Engineer: The target is a type II toxin-antitoxin system RelE/ParE family toxin from Prevotella.

Target sequence: MARLIEFSRRSTGQLQKILTFYDERNGSDNYSRHFLKCLLEDVHRIAQTPTASSPSTRSDVRFFYLMGFTIIFRYNSKRVIVLSIRSSARKPLKIYQIK

Starting minibinder: SKAEQAVRLFELALDIFEELGLDSQKYPLEQFEKYAKDRLIENARRNGTPDEKLEKRYRELEKRARKVMSQ

In silico complex, binder last:
């Protein structure tokens, strides 16, 4: 039972900025295309495969790394919602989630 | 502009959906389409006139998206 995939308005805006940054820096869309493809594939895999999270009906916030970015998402039994896409900077975002 | 960026995101997502045959029922293609439309409306309001070239490109993408979603 695969979950539906959503991007918040905030994460969609962040994604637009990232793709524009790559296109302007590289003078082509090859890298931005690769980034978006990998992102959609990763989120699709997460939506199909339950993580080792609480089976409760409440949403949970998780993250993963992709190409120097941290992708923050929440999920429940029906949906995976990408909340934010941020530069990873150098810190593992896991430390903030574990607190 | 934000409208150009949003139409670009929609176009790129659509290219990927077509390339990989992704399930449009489970992916946010419609969401990127709606986001681009909203940005075009906002851009036209802010500038007092629509960007006709960008709107034409959006309508072409919308037509492609309907074809993908009907598969």
């Amino acid at each position: 039972m695969a979950r539906l995939i959503e991007f918040s308005r905030r994460s969609t805006g962040q994604l637009q900025k990232i793709l524009t940054f790559y296109d302007e820096r590289n003078g082509s869309d090859n890298y931005s295309r690769h980034f978006l493809k990998c992102l959609l594939e990763d989120v699709h895999r997460i939506a199909q495969t339950p993580t080792a999270s609480s089976p409760s009906t409440r949403s949970d916030v998780r993250f993963f790394y992709l190409m120097g970015f941290t992708i923050i998402f929440r999920y429940n039994s029906k949906r995976v919602i990408v909340l934010s896409i941020r530069s990873s900077a150098r810190k593992p975002l896991k430390i903030y989630q574990i607190k | 502009s934000k409208a150009e960026q949003a139409v670009r995101l929609f176009e790129l997502a659509l290219d990927i959906f077509e390339e990989l045959g992704l399930d449009s029922q489970k992916y946010p293609l419609e969401q990127f389409e709606k986001y681009a439309k909203d940005r075009l409306i906002e851009n036209a309001r802010r500038n007092g006139t629509p960007d006709e070239k960008l709107e034409k490109r959006y309508r072409e993408l919308e037509k492609r998206a309907r074809k993908v979603m009907s598969q």

Analyst: All the structures and outcomes we discuss are computed, not measured.

Engineer: What's the likely effect of F32K in the binder?

Analyst: Likely a large loss in binding. F32, in the binder's second helix, nestles against target F7, T12 and L15, whereas lysine only grazes F7 and T12. This largely nonpolar patch probably suits a ring much better than a charge.

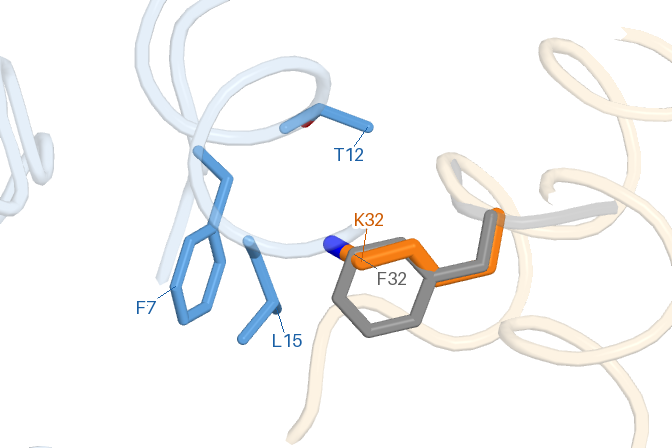
F32K beside target F7, T12 and L15, with the old side chain gray, the new one orange and target residues blue. The close-ups each come from a single predicted structure, whose polar contacts are dashed; the text counts only contacts that most of the models share.

Engineer: True or false: the I16D candidate would outperform the running best, still our starting design.

Analyst: False, it is predicted to underperform badly. I16, in the first helix, lies against target L36, K37 and L40. Aspartate hydrogen-bonds to K37's backbone but loses L36, and burying its charge near leucines is probably costly.

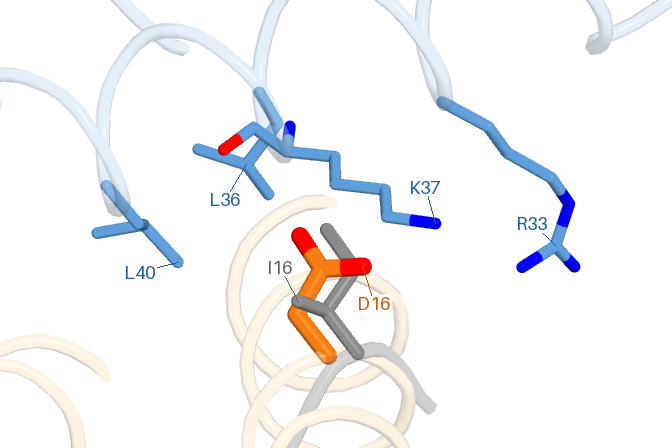
I16D with target R33, L36, K37 and L40.

Engineer: If we make Y27E, do we lose affinity?

Analyst: No, we are predicted to gain it, and this becomes the running best. In the second helix, tyrosine only brushes target I5, and glutamate only brushes L4 and I5. Such faint contacts don't explain the gain.

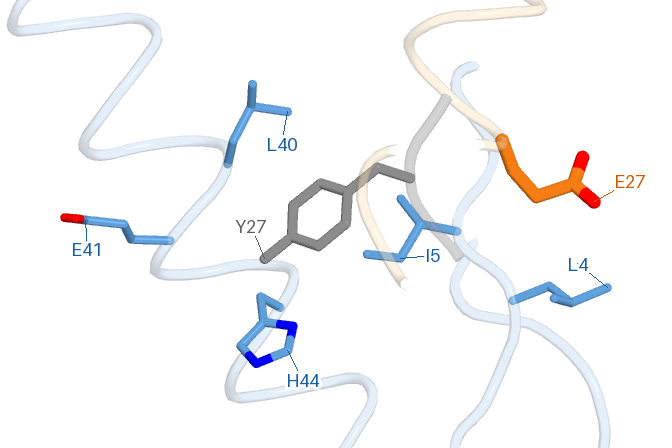
Y27E near target L4, I5, L40, E41 and H44.

Engineer: What's the likely effect of L9Y?

Analyst: Likely a large loss. This first-helix leucine fits among target L15, Q16, L19 and L36. Tyrosine adds hydrogen bonds, including to target T20 and D23, but leaves L15 and L36, while binder Q5 and A6 lose their contacts with target Q16. The new bonds apparently cannot replace the nonpolar fit.

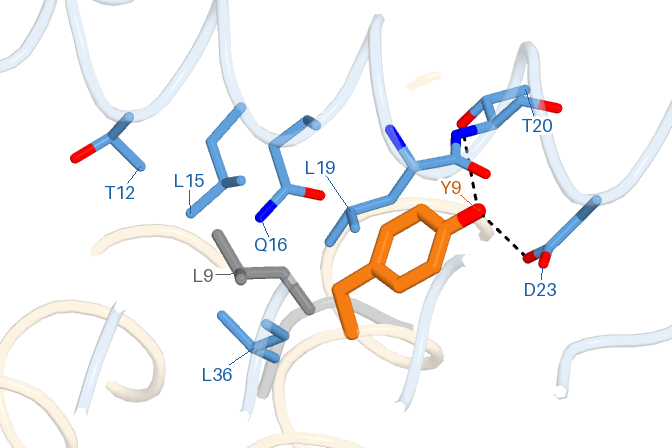
L9Y among target L15, Q16, L19, T20, D23 and L36.

Engineer: True or false: L12W would beat the running best.

Analyst: False, it is expected to underperform. L12, in the first helix, rests on target R33. Tryptophan also reaches target L19, D23, S32 and D29, hydrogen-bonding to the last, but binder R8 no longer lies against that aspartate. The bulky ring may be crowding its neighbor.

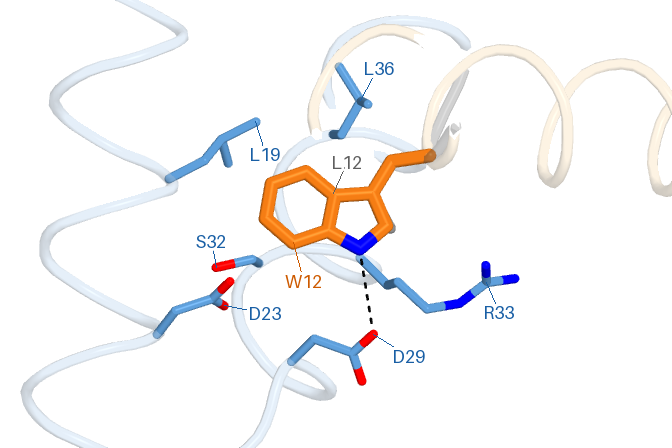
L12W with target L19, D23, D29, S32 and R33.

Engineer: If we make Q5S, do we lose affinity?

Analyst: No, predicted affinity is kept. Early in the first helix, glutamine leans on target Q16 and T20. Serine still touches Q16 and hydrogen-bonds to T20, so a small polar residue seems sufficient. A tie isn't carried forward.

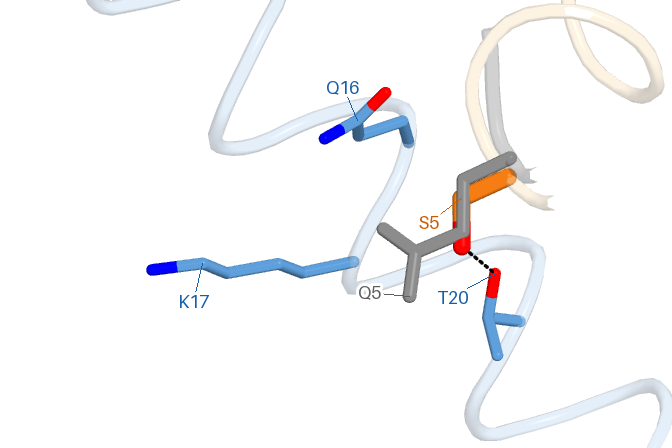
Q5S beside target Q16, K17 and T20.

Engineer: What should we expect from E19Q?

Analyst: Likely no real change. This first-helix glutamate forms a salt bridge with target K37, which glutamine hardly reaches. The bridge seems to add little, perhaps because water competes for both charges.

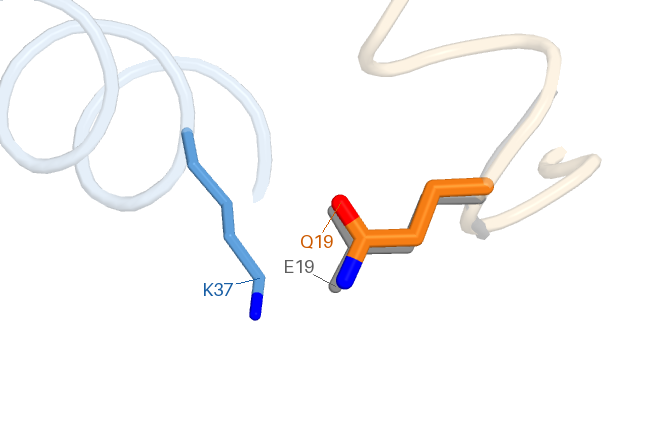
E19Q opposite target K37.

Engineer: True or false: the A6Y candidate would outperform the running best.

Analyst: False, the two are predicted to tie. In the first helix, A6 hydrogen-bonds through its backbone to target Q16, while tyrosine lies against it instead. Binder L9 loses target L36 and binder Y35 loses its packing with Q16, so gains and losses may cancel.

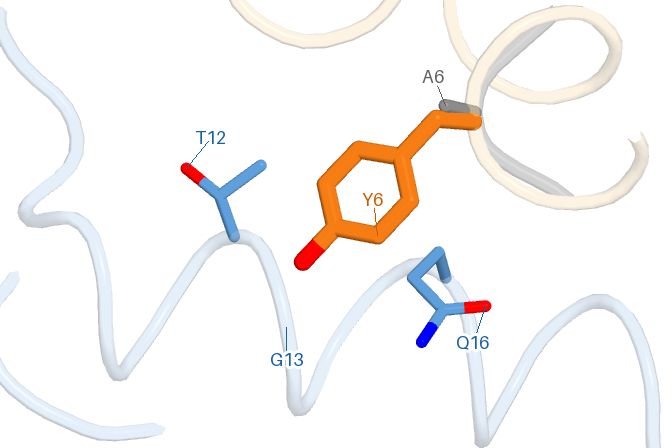
A6Y with target T12, G13 and Q16.

Engineer: Does Q25W cost us affinity?

Analyst: No, modelled affinity holds. Q25, in the binder's loop, just skims target L40. Tryptophan covers target L40 and E41 and hydrogen-bonds to L40's backbone, but binder L20 loses E41, possibly an even trade. Glutamine stays.

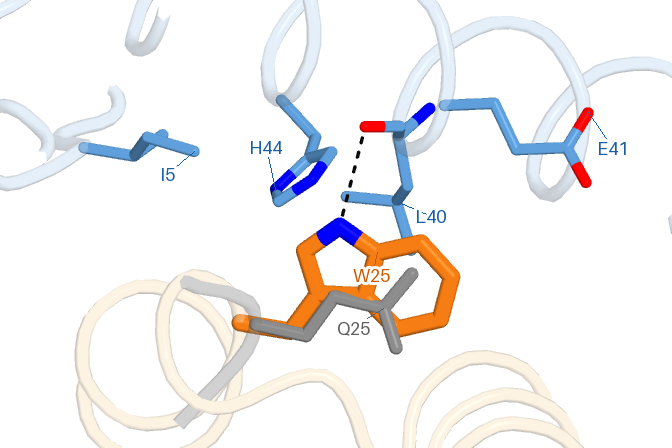
Q25W near target I5, L40, E41 and H44.

Engineer: What's the likely effect of L22F?

Analyst: Likely a gain in binding, so it joins Y27E in the running best. The loop leucine touches target H44, while phenylalanine spans L40, E41 and H44. Binder F17 now meets target L40 and H44 too, and binder D23 hydrogen-bonds to target Q48, though binder S24 loses its bond to H44. The ring may seat this whole region more snugly.

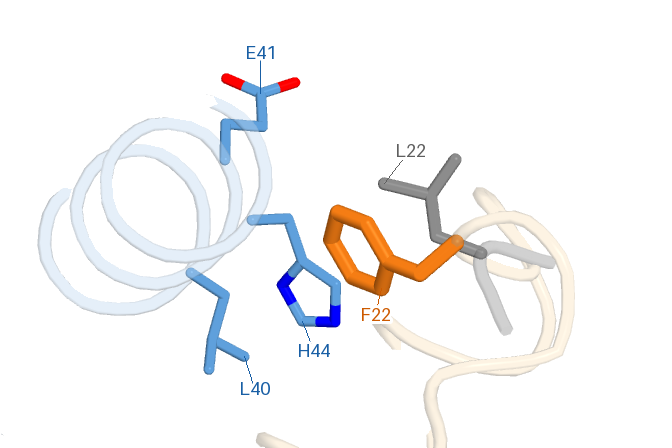
L22F beside target L40, E41 and H44.

Engineer: True or false: F17M would improve on that new running best.

Analyst: False, it is predicted to underperform. Methionine holds no steady target contact where this first-helix ring meets L40 and H44. Loop hydrogen bonds from binder D23 to target Q48 and from binder Q25 to target H44 also vanish, suggesting that the ring supports the loop.

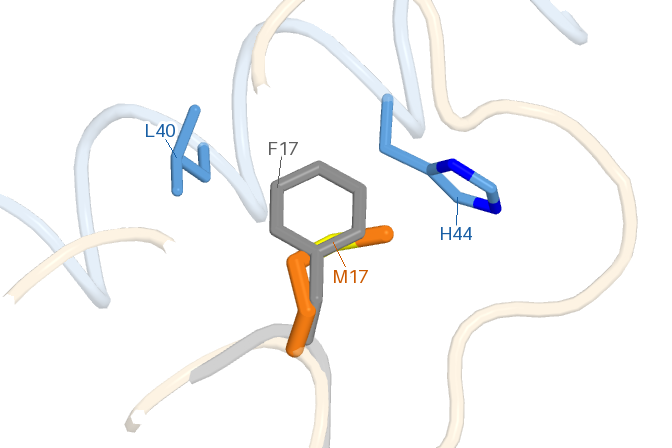
F17M with target L40 and H44.

Engineer: If we make I16R, do we lose affinity?

Analyst: Yes, predicted affinity falls sharply. Arginine keeps target K37 and L40 and forms a salt bridge with E41, but gives up L36. Binder E19 and L20 also lose their contacts with target K37. With either charge faring so poorly, the site probably needs a nonpolar side chain.

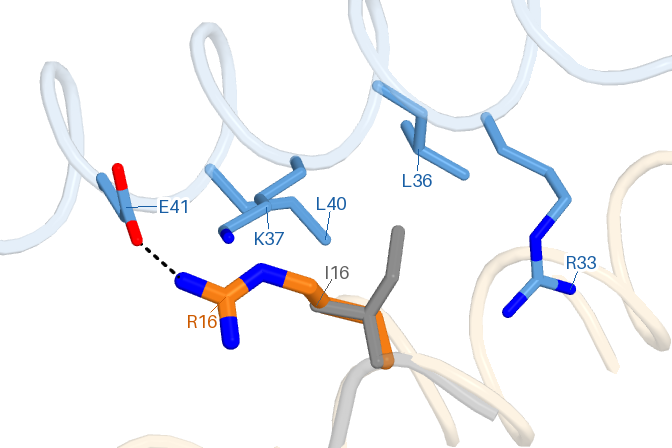
I16R among target R33, L36, K37, L40 and E41.

Engineer: What's the likely effect of Q25V?

Analyst: Likely a loss. In the current running best, this loop glutamine hydrogen-bonds to target Q48 and the backbone of R3, and through its own backbone to H44. Valine just lies against target L40, which binder F17 and F22 both lose. Those polar links may position the loop. The earlier tryptophan tie comes before L22F, when Q25 has hardly any contact to give up.

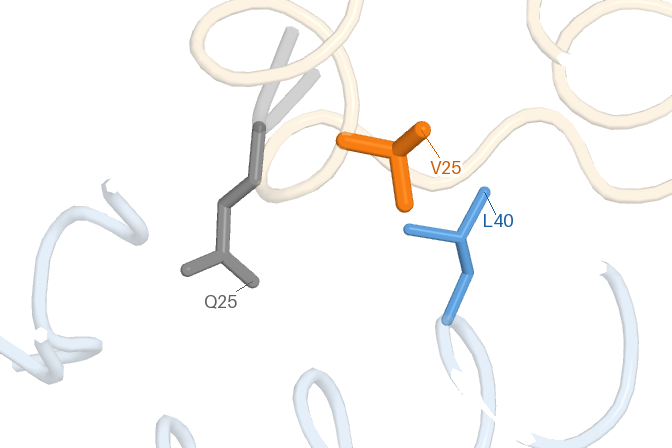
Q25V near target L40, with the old binder laid onto the new pose.

Engineer: True or false: A13V would outperform the running best.

Analyst: False, weaker binding is expected. This first-helix alanine scarcely reaches target L36. Valine makes fuller contact, but binder L9 loses that same leucine, and binder Y35 loses its hydrogen bond to target Q16. There may be no room for extra bulk.

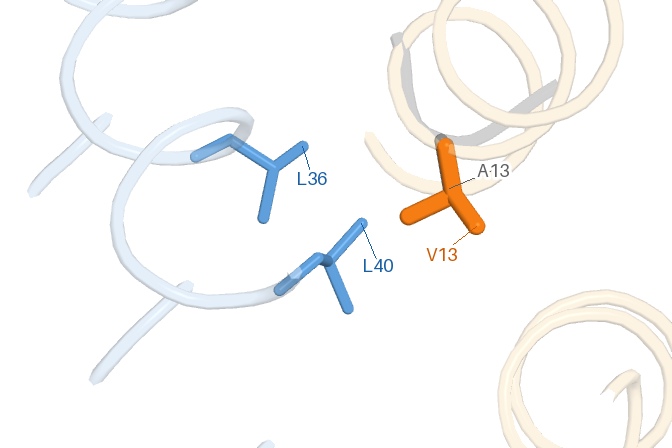
A13V beside target L36 and L40.

Engineer: If we make Y35W, does affinity drop?

Analyst: No, computed affinity is about the same. The second-helix tyrosine rests on target T12 and Q16 and hydrogen-bonds to Q16. Tryptophan preserves all that and adds target R9 and G13, while binder D23 loses its bond to target Q48. Either ring seems to serve, and tyrosine stays.

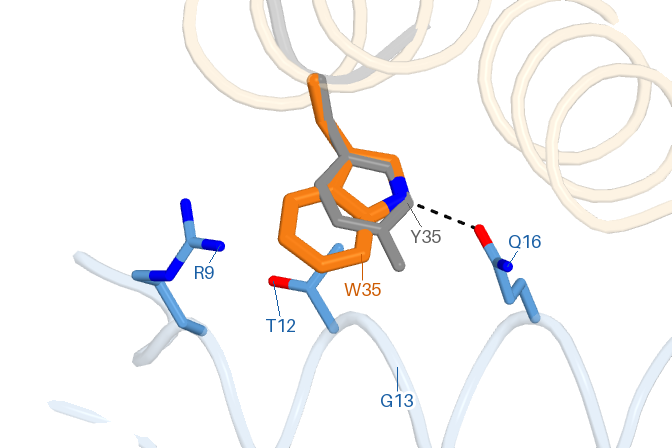
Y35W with target R9, T12, G13 and Q16.

Engineer: What's the likely effect of F32T?

Analyst: Likely a large loss. Threonine gives up the ring's contacts with target F7, T12 and L15 and finds no lasting replacement. Since it is uncharged, the loss it shares with lysine probably reflects the missing large nonpolar surface.

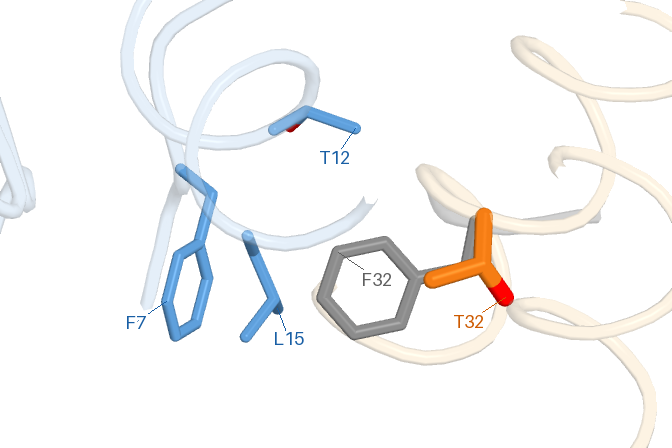
F32T beside target F7, T12 and L15.

Engineer: Which design is best overall?

Analyst: The one with the mutations Y27E and L22F. It is predicted to bind far better than the start, with a confidently modelled interface.

Final sequence: SKAEQAVRLFELALDIFEELGFDSQKEPLEQFEKYAKDRLIENARRNGTPDEKLEKRYRELEKRARKVMSQ

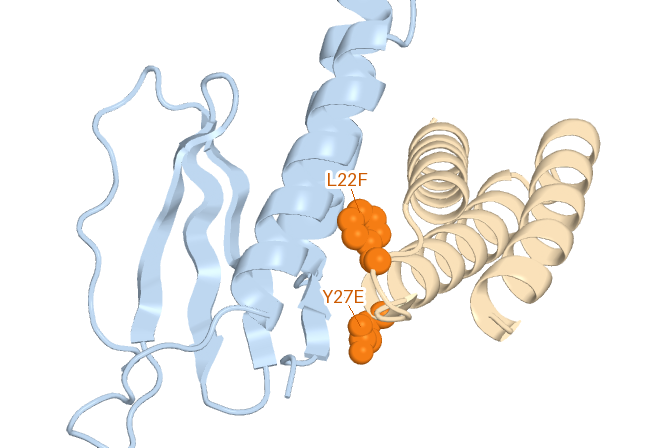
The final complex, with the target pale blue, the binder pale orange and the side chains changed by Y27E and L22F as orange spheres.

Engineer: What does this target want from a binder?

Analyst: The predictions favor a well-fitted nonpolar core: binder L9 against target L15, L19 and L36, binder I16 against target L36, K37 and L40, and binder F32 against target F7, T12 and L15. Around target L40 and H44, they favor aromatic rings at binder positions 17 and 22, alongside a hydrogen-bonding glutamine at 25. They also prefer glutamate to tyrosine at 27, for unclear reasons. Binder positions 5, 6, 19 and 35 each tolerate the one alternative tried.

They disfavor a charge at binder position 16, removing the ring at 17 or 32, and the bulkier residues tried at 9, 12 and 13. Extra contacts appear to be a poor bargain when they displace a fit that is already there.